Editing a minibinder against a probable redox protein

A methionine at the very start of the target chain sits at the binding site, its flexible, greasy side chain near a tyrosine and a run of helical residues. The target is a C_GCAxxG_C_C family probable redox protein from the Terrabacteria group, possibly just one domain of it.

Target sequence: MLVEMMKKYRDKSKYDLSCSETMVYAANEAYDLHLDPNTFKALAPFSGGMWIEDVCGALTGSLAVLGIIFTNHVAHESEHLKALTLEFIEKFEAKLGSRNCAKLKENYRTEEEGCNSVIYAAGEVLDTIVVRELKTKK

Starting binder: SNERDARIEFAIFKNFLREDAEEMEARGENLGLARLHRAILARAERLALLDDQVRYKERVLREHPEVLRRYDAFLDRMASQ

Every structure and outcome here comes from computer prediction, not from measurement. The 81-residue binder meets the target mainly through its first and fourth helices. Each design edits the baseline, meaning the best design so far.

With R4K, R7Q and Q81E, the binder is predicted to bind less avidly. In helix 1, Lys4 keeps arginine's hydrogen bond to the target's Ile68 backbone but loses packing on Leu33 and Ile68. Gln7 gives up packing on target Asp32 and adds a hydrogen bond to His34, while the terminal Glu81 still only grazes the target. Lost packing may be the cost, but no edit is isolated.

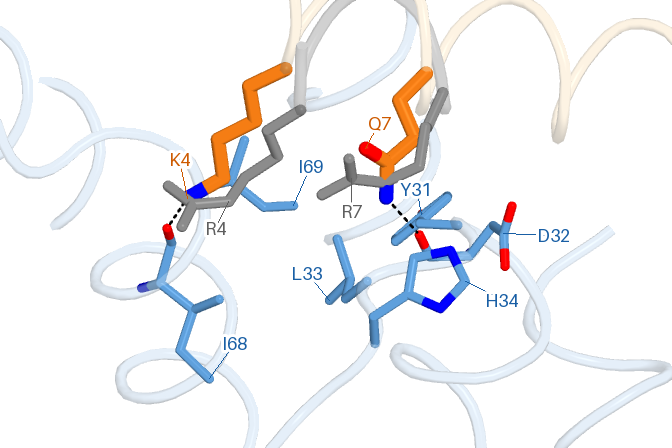
R7Q and R4K near target Asp32, His34 and Ile68, with old side chains gray, new ones orange and target residues blue. These views use one predicted model apiece and draw its polar contacts as dashes; the text follows the consensus of the predictions, so the two can differ.

Q81M alone neither helps nor hurts predicted binding. Methionine, like glutamine, merely brushes target Thr128, so a greasier side chain probably has little to grip. The baseline stays.

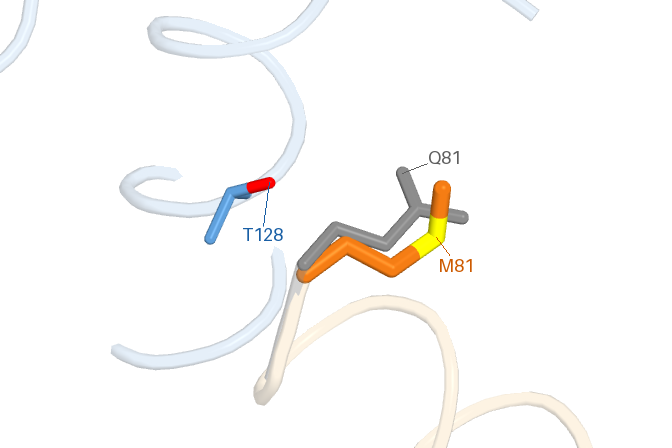
Q81M beside target Thr128.

Introduced into this binder, N15Y improves predicted binding. Asn15, in helix 1, only packs on target Met1, whereas tyrosine also hydrogen bonds to its backbone. A ring carrying a polar tip seems well suited to a chain end offering both kinds of contact. Binder Arg18 also gains a salt bridge with target Glu4. This becomes the baseline.

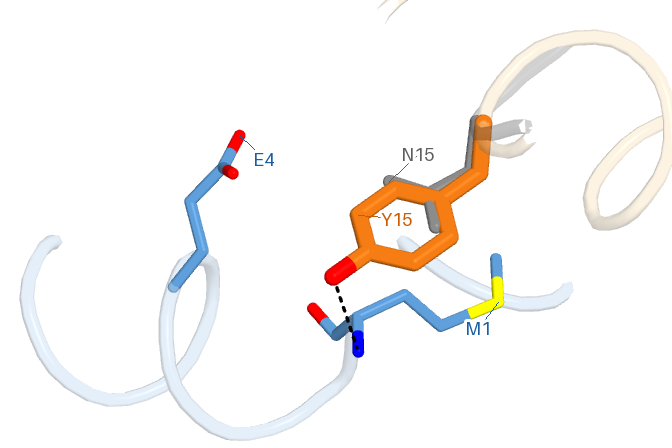
N15Y with target Met1 and Glu4.

With D5V, Y15W and Q81R, the binder is expected to hold the target less tightly. Val5 still packs on target Leu134, and Arg81 gains a salt bridge with target Glu124. Trp15, however, loses the hydrogen bond to target Met1, and binder Arg7 and Ile12 lose contacts too. That fits a preference for tyrosine without proving one.

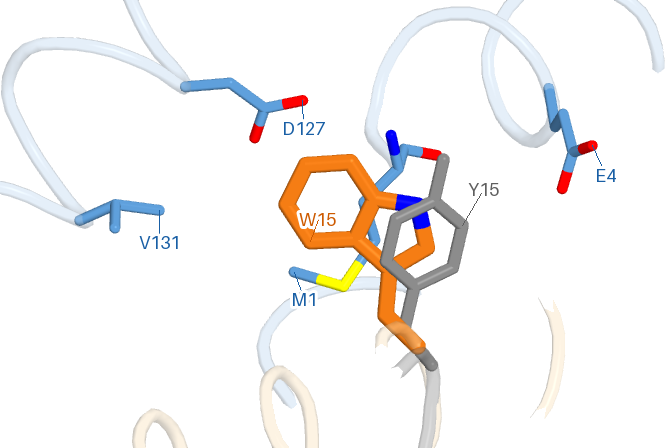
Y15W with target Met1, Glu4, Asp127 and Val131.

I12L makes little difference to predicted binding. In helix 1, leucine keeps the contact with target Met1 and reaches Val131, but binder Ala11 slips off target Tyr31. Gain and loss may cancel, and the edit is not kept.

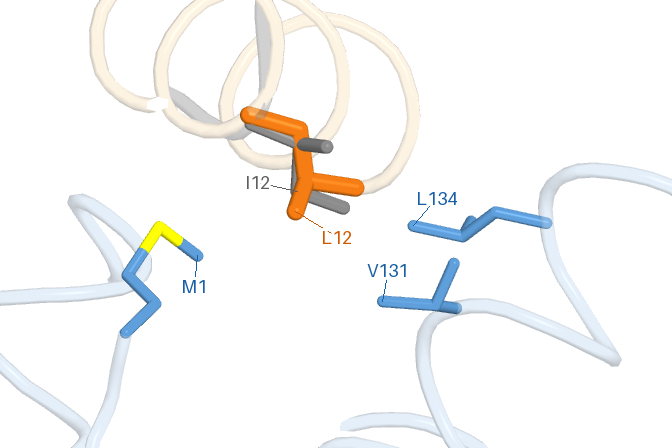
I12L with target Met1, Val131 and Leu134.

Together, I8L, L75I and M78W impair modelled binding. Leu8, in the middle of the hydrophobic patch, loses target Leu33. In helix 4, Ile75 keeps leucine's partners, while Trp78 reaches target Met1 but drops a backbone hydrogen bond to Thr128. All three remain hydrophobic, so shape may be the trouble.

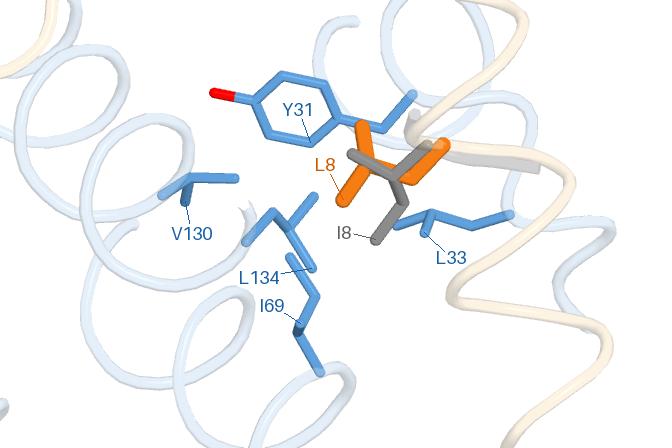
I8L among target Tyr31, Leu33, Ile69 and Leu134.

With I12W, D76L and M78I, the binder is predicted to bind much as before. Trp12 spreads from target Met1 onto Tyr31, Asp127 and Val131, and Ile78 preserves methionine's contacts. Leu76 forfeits aspartate's salt bridge with target Lys135. Extra packing perhaps offsets the lost charge pair, and the baseline stands.

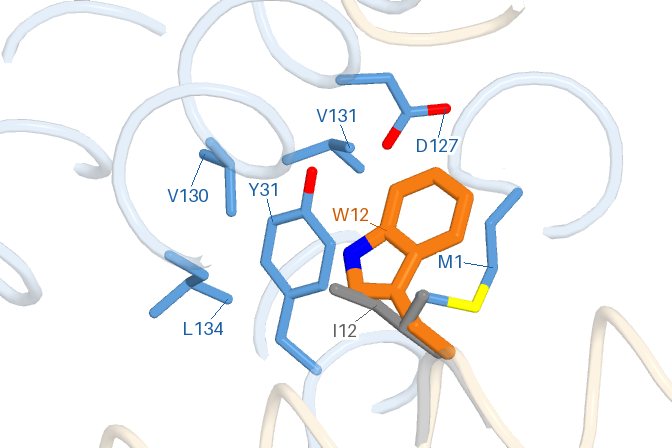
I12W with target Met1, Tyr31, Asp127 and Val131.

D5R, R7I and L75A hurt predicted binding badly. Arg5 adds a hydrogen bond to the target's Glu133 backbone, but puts positive charge near a lysine-rich tail. Ile7 cannot make arginine's hydrogen bond to the backbone of target Asp32, and little Ala75 no longer reaches target Val131. Any of these could contribute.

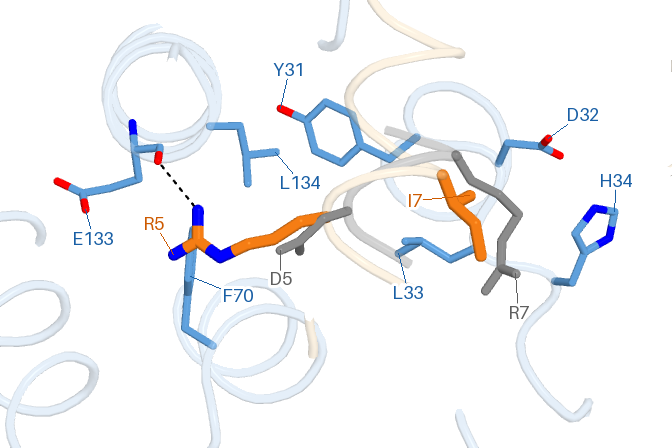
D5R and R7I with target Asp32, His34, Glu133 and Leu134.

The combination of R4K, I12V and A79Q sharply impairs modelled binding. Lys4 keeps its hydrogen bond but sheds packing on target Leu33 and Ile68. Val12 still touches target Met1, and Gln79, in helix 4, touches target Val131 and Arg132 as alanine does. Crowding there is possible, though the contacts don't explain so large a drop.

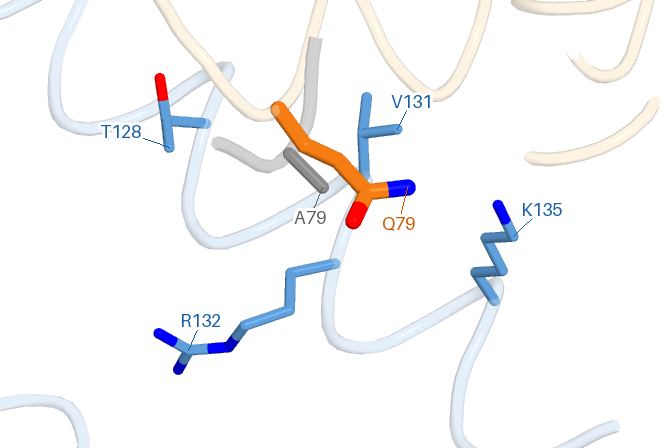
A79Q with target Val131, Arg132 and Lys135.

With A11E alone, the binder is expected to bind far less avidly. Ala11, in helix 1, rests against target Tyr31, and with glutamate the complex has no reliable predicted arrangement. The likely reason is that a longer, charged side chain cannot fit this close contact, which also lies near the target's acidic Asp32.

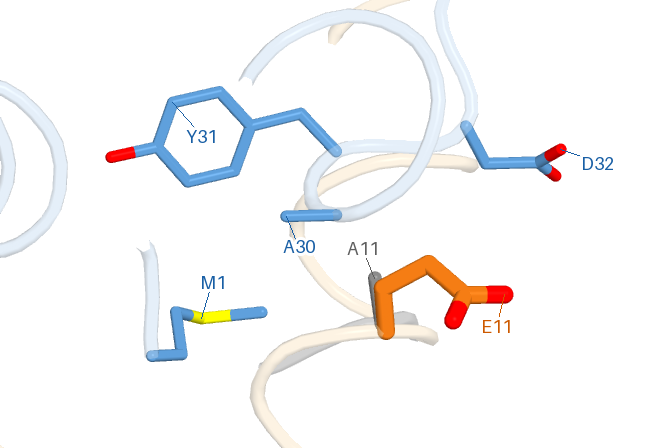
A11E laid onto the baseline's pose, with target Tyr31 and Asp32.

E9Q, I12P and A79E also do heavy damage to predicted binding. The original residues pack on target Leu134, Met1 and the Val131–Arg132 pair, respectively, but the variant cannot be placed with confidence. Proline tends to break helices, making Pro12 a suspect, although Glu79 also adds bulk and charge.

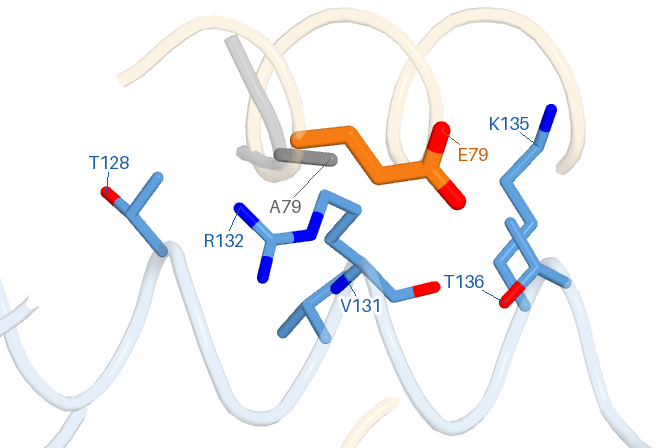
A79E laid onto the baseline's pose, with target Val131, Arg132 and Lys135.

Introduced together, E9L, E19R and D72E improve predicted binding. In helix 1, Leu9 extends its packing from target Leu134 to Lys137 and Lys138, whose long stems are greasy. Arg19 turns a like-charge encounter with target Glu4 into a salt bridge. In helix 4, Asp72 hardly touches the target, while the longer Glu72 packs and pairs with its Lys138. The three share the credit and enter the baseline.

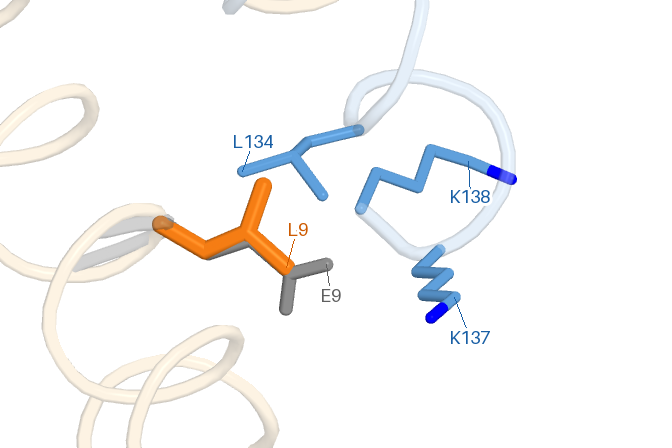
E9L with target Leu134, Lys137 and Lys138.

With R4I, I12L and R27K, the binder is predicted to bind more avidly. Ile4 retains packing on target Ile69 but loses Leu33 and arginine's hydrogen bonds to the target backbone. Leu12 again reaches target Val131, and position 27 makes no lasting contact either way. Binder Ile8 and Leu75 gain target Val130 and Val131, respectively, while Arg19 loses its salt bridge. The hydrophobic face may be seating better, though I12L alone was neutral earlier. All three are carried forward.

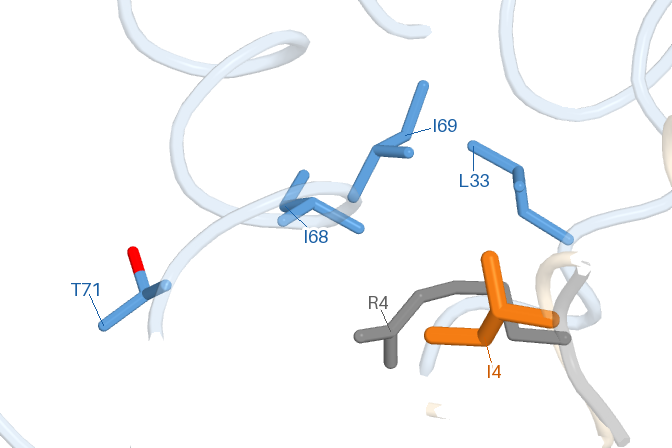
R4I with target Leu33, Ile68 and Ile69.

L75M hurts predicted binding. Methionine touches target Val131 and Lys135 just as leucine does, but binder Glu72 stops packing on target Lys138. Leucine's particular shape may seat helix 4 better, and it stays.

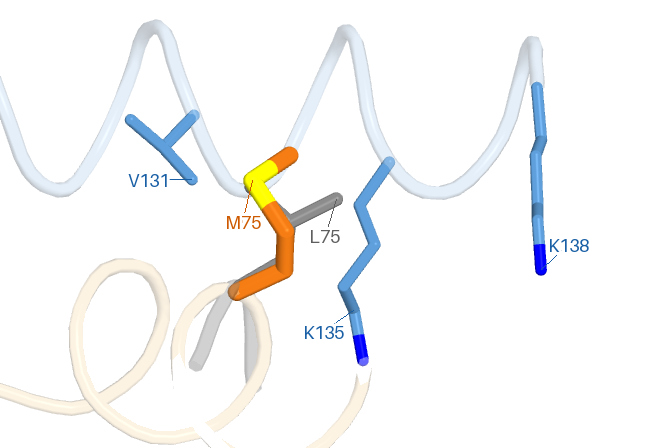
L75M with target Val131, Lys135 and Lys138.

L9I, R18P and L68I severely impair modelled binding, leaving no trustworthy arrangement to inspect. In the baseline, Leu9 lies along the target's tail and Leu68, in helix 4, only grazes its Lys138. Pro18 removes the charge that pairs with target Glu4 and probably disturbs helix 1, though its effect is not isolated.

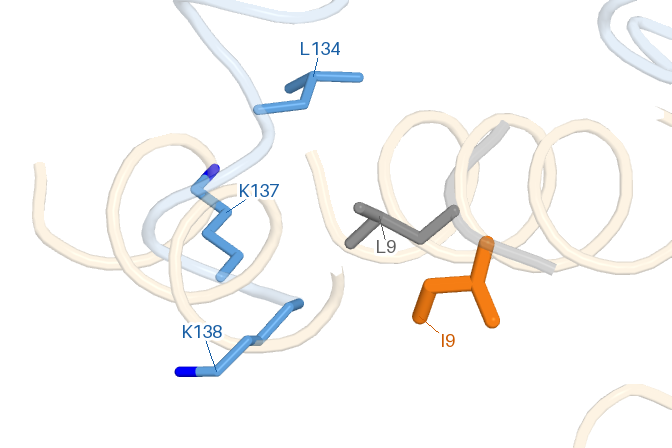
L9I laid onto the baseline's pose, with target Leu134, Lys137 and Lys138.

With D5N, R7Q and A79T, the binder is expected to bind much less avidly. Neutral Asn5 loses the salt bridge with target Lys137. Gln7 trades contacts with target His34 and Asp32 for a hydrogen bond to the Asp32 backbone, and Thr79 hydrogen bonds to target Lys135 instead of packing on it. Binder Arg19 regains its salt bridge, but Ile8, Leu9 and Tyr15 all lose contacts, suggesting that helix 1 shifts.

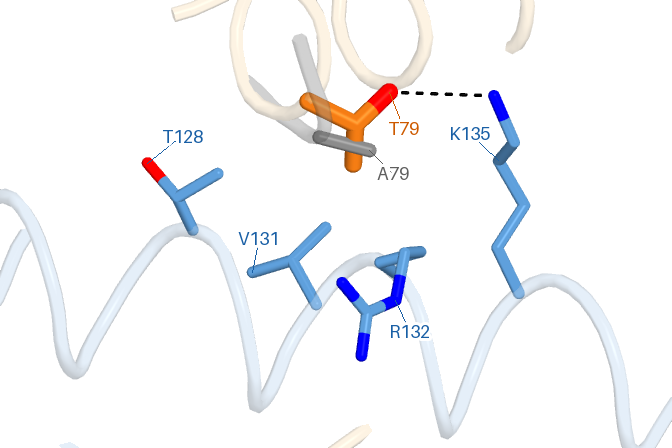
A79T with target Val131, Arg132 and Lys135.

I8L, A11L and A79R greatly hurt predicted binding, and the binder finds no dependable placement. Ile8 is central to the baseline's hydrophobic packing, while the two alanines sit against target Tyr31 and Arg132. Enlarging both may hold the proteins apart, and Arg79 also brings positive charge toward a positive surface.

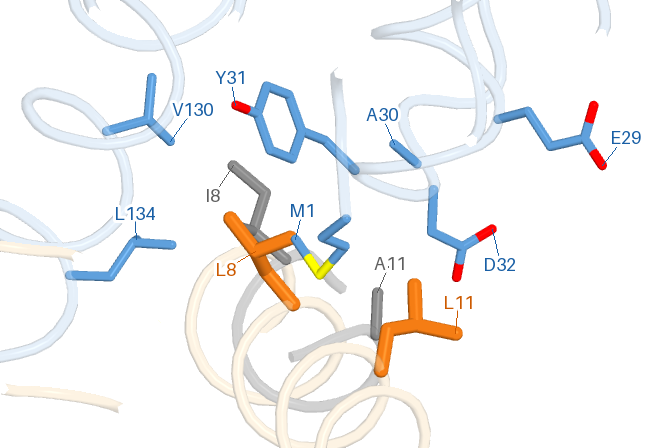
I8L and A11L with target Tyr31, Val130 and Leu134.

The best design overall carries R4I, E9L, I12L, N15Y, E19R, R27K and D72E. It is predicted to bind far better than the starting binder, with a confidently modelled interface.

Final binder: SNEIDARILFALFKYFLRRDAEEMEAKGENLGLARLHRAILARAERLALLDDQVRYKERVLREHPEVLRRYEAFLDRMASQ

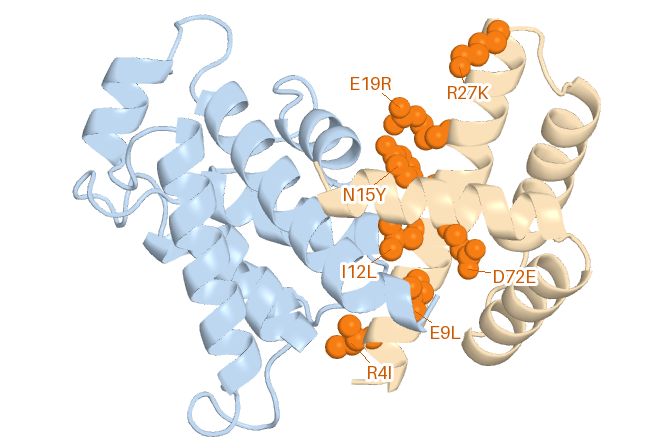
The final complex, with the target pale blue, the binder pale orange and side chains that differ from the start as orange spheres.

The predictions favor a hydrophobic face on helix 1, centered on binder Ile8 against target Tyr31, Leu33, Ile69, Val130 and Leu134, and flanked by Ile4, Leu9 and Leu12. Position 12 appears to tolerate several hydrophobic shapes. Single edits give the clearest preferences: tyrosine over asparagine at 15, alanine over glutamate at 11, and leucine over methionine at 75. Helix 4 covers target Val131 with Leu75, Met78 and Ala79.

Around the rim, the favored design matches charges. Binder Asp5, Glu72 and Asp76 meet target Lys137, Lys138 and Lys135, while binder Arg18 meets target Glu4 and Arg7 hydrogen bonds to target His34. The predictions argue against proline in helix 1 and against enlarging Ala11 or Ala79, although the evidence on proline and position 79 comes entirely from combined edits.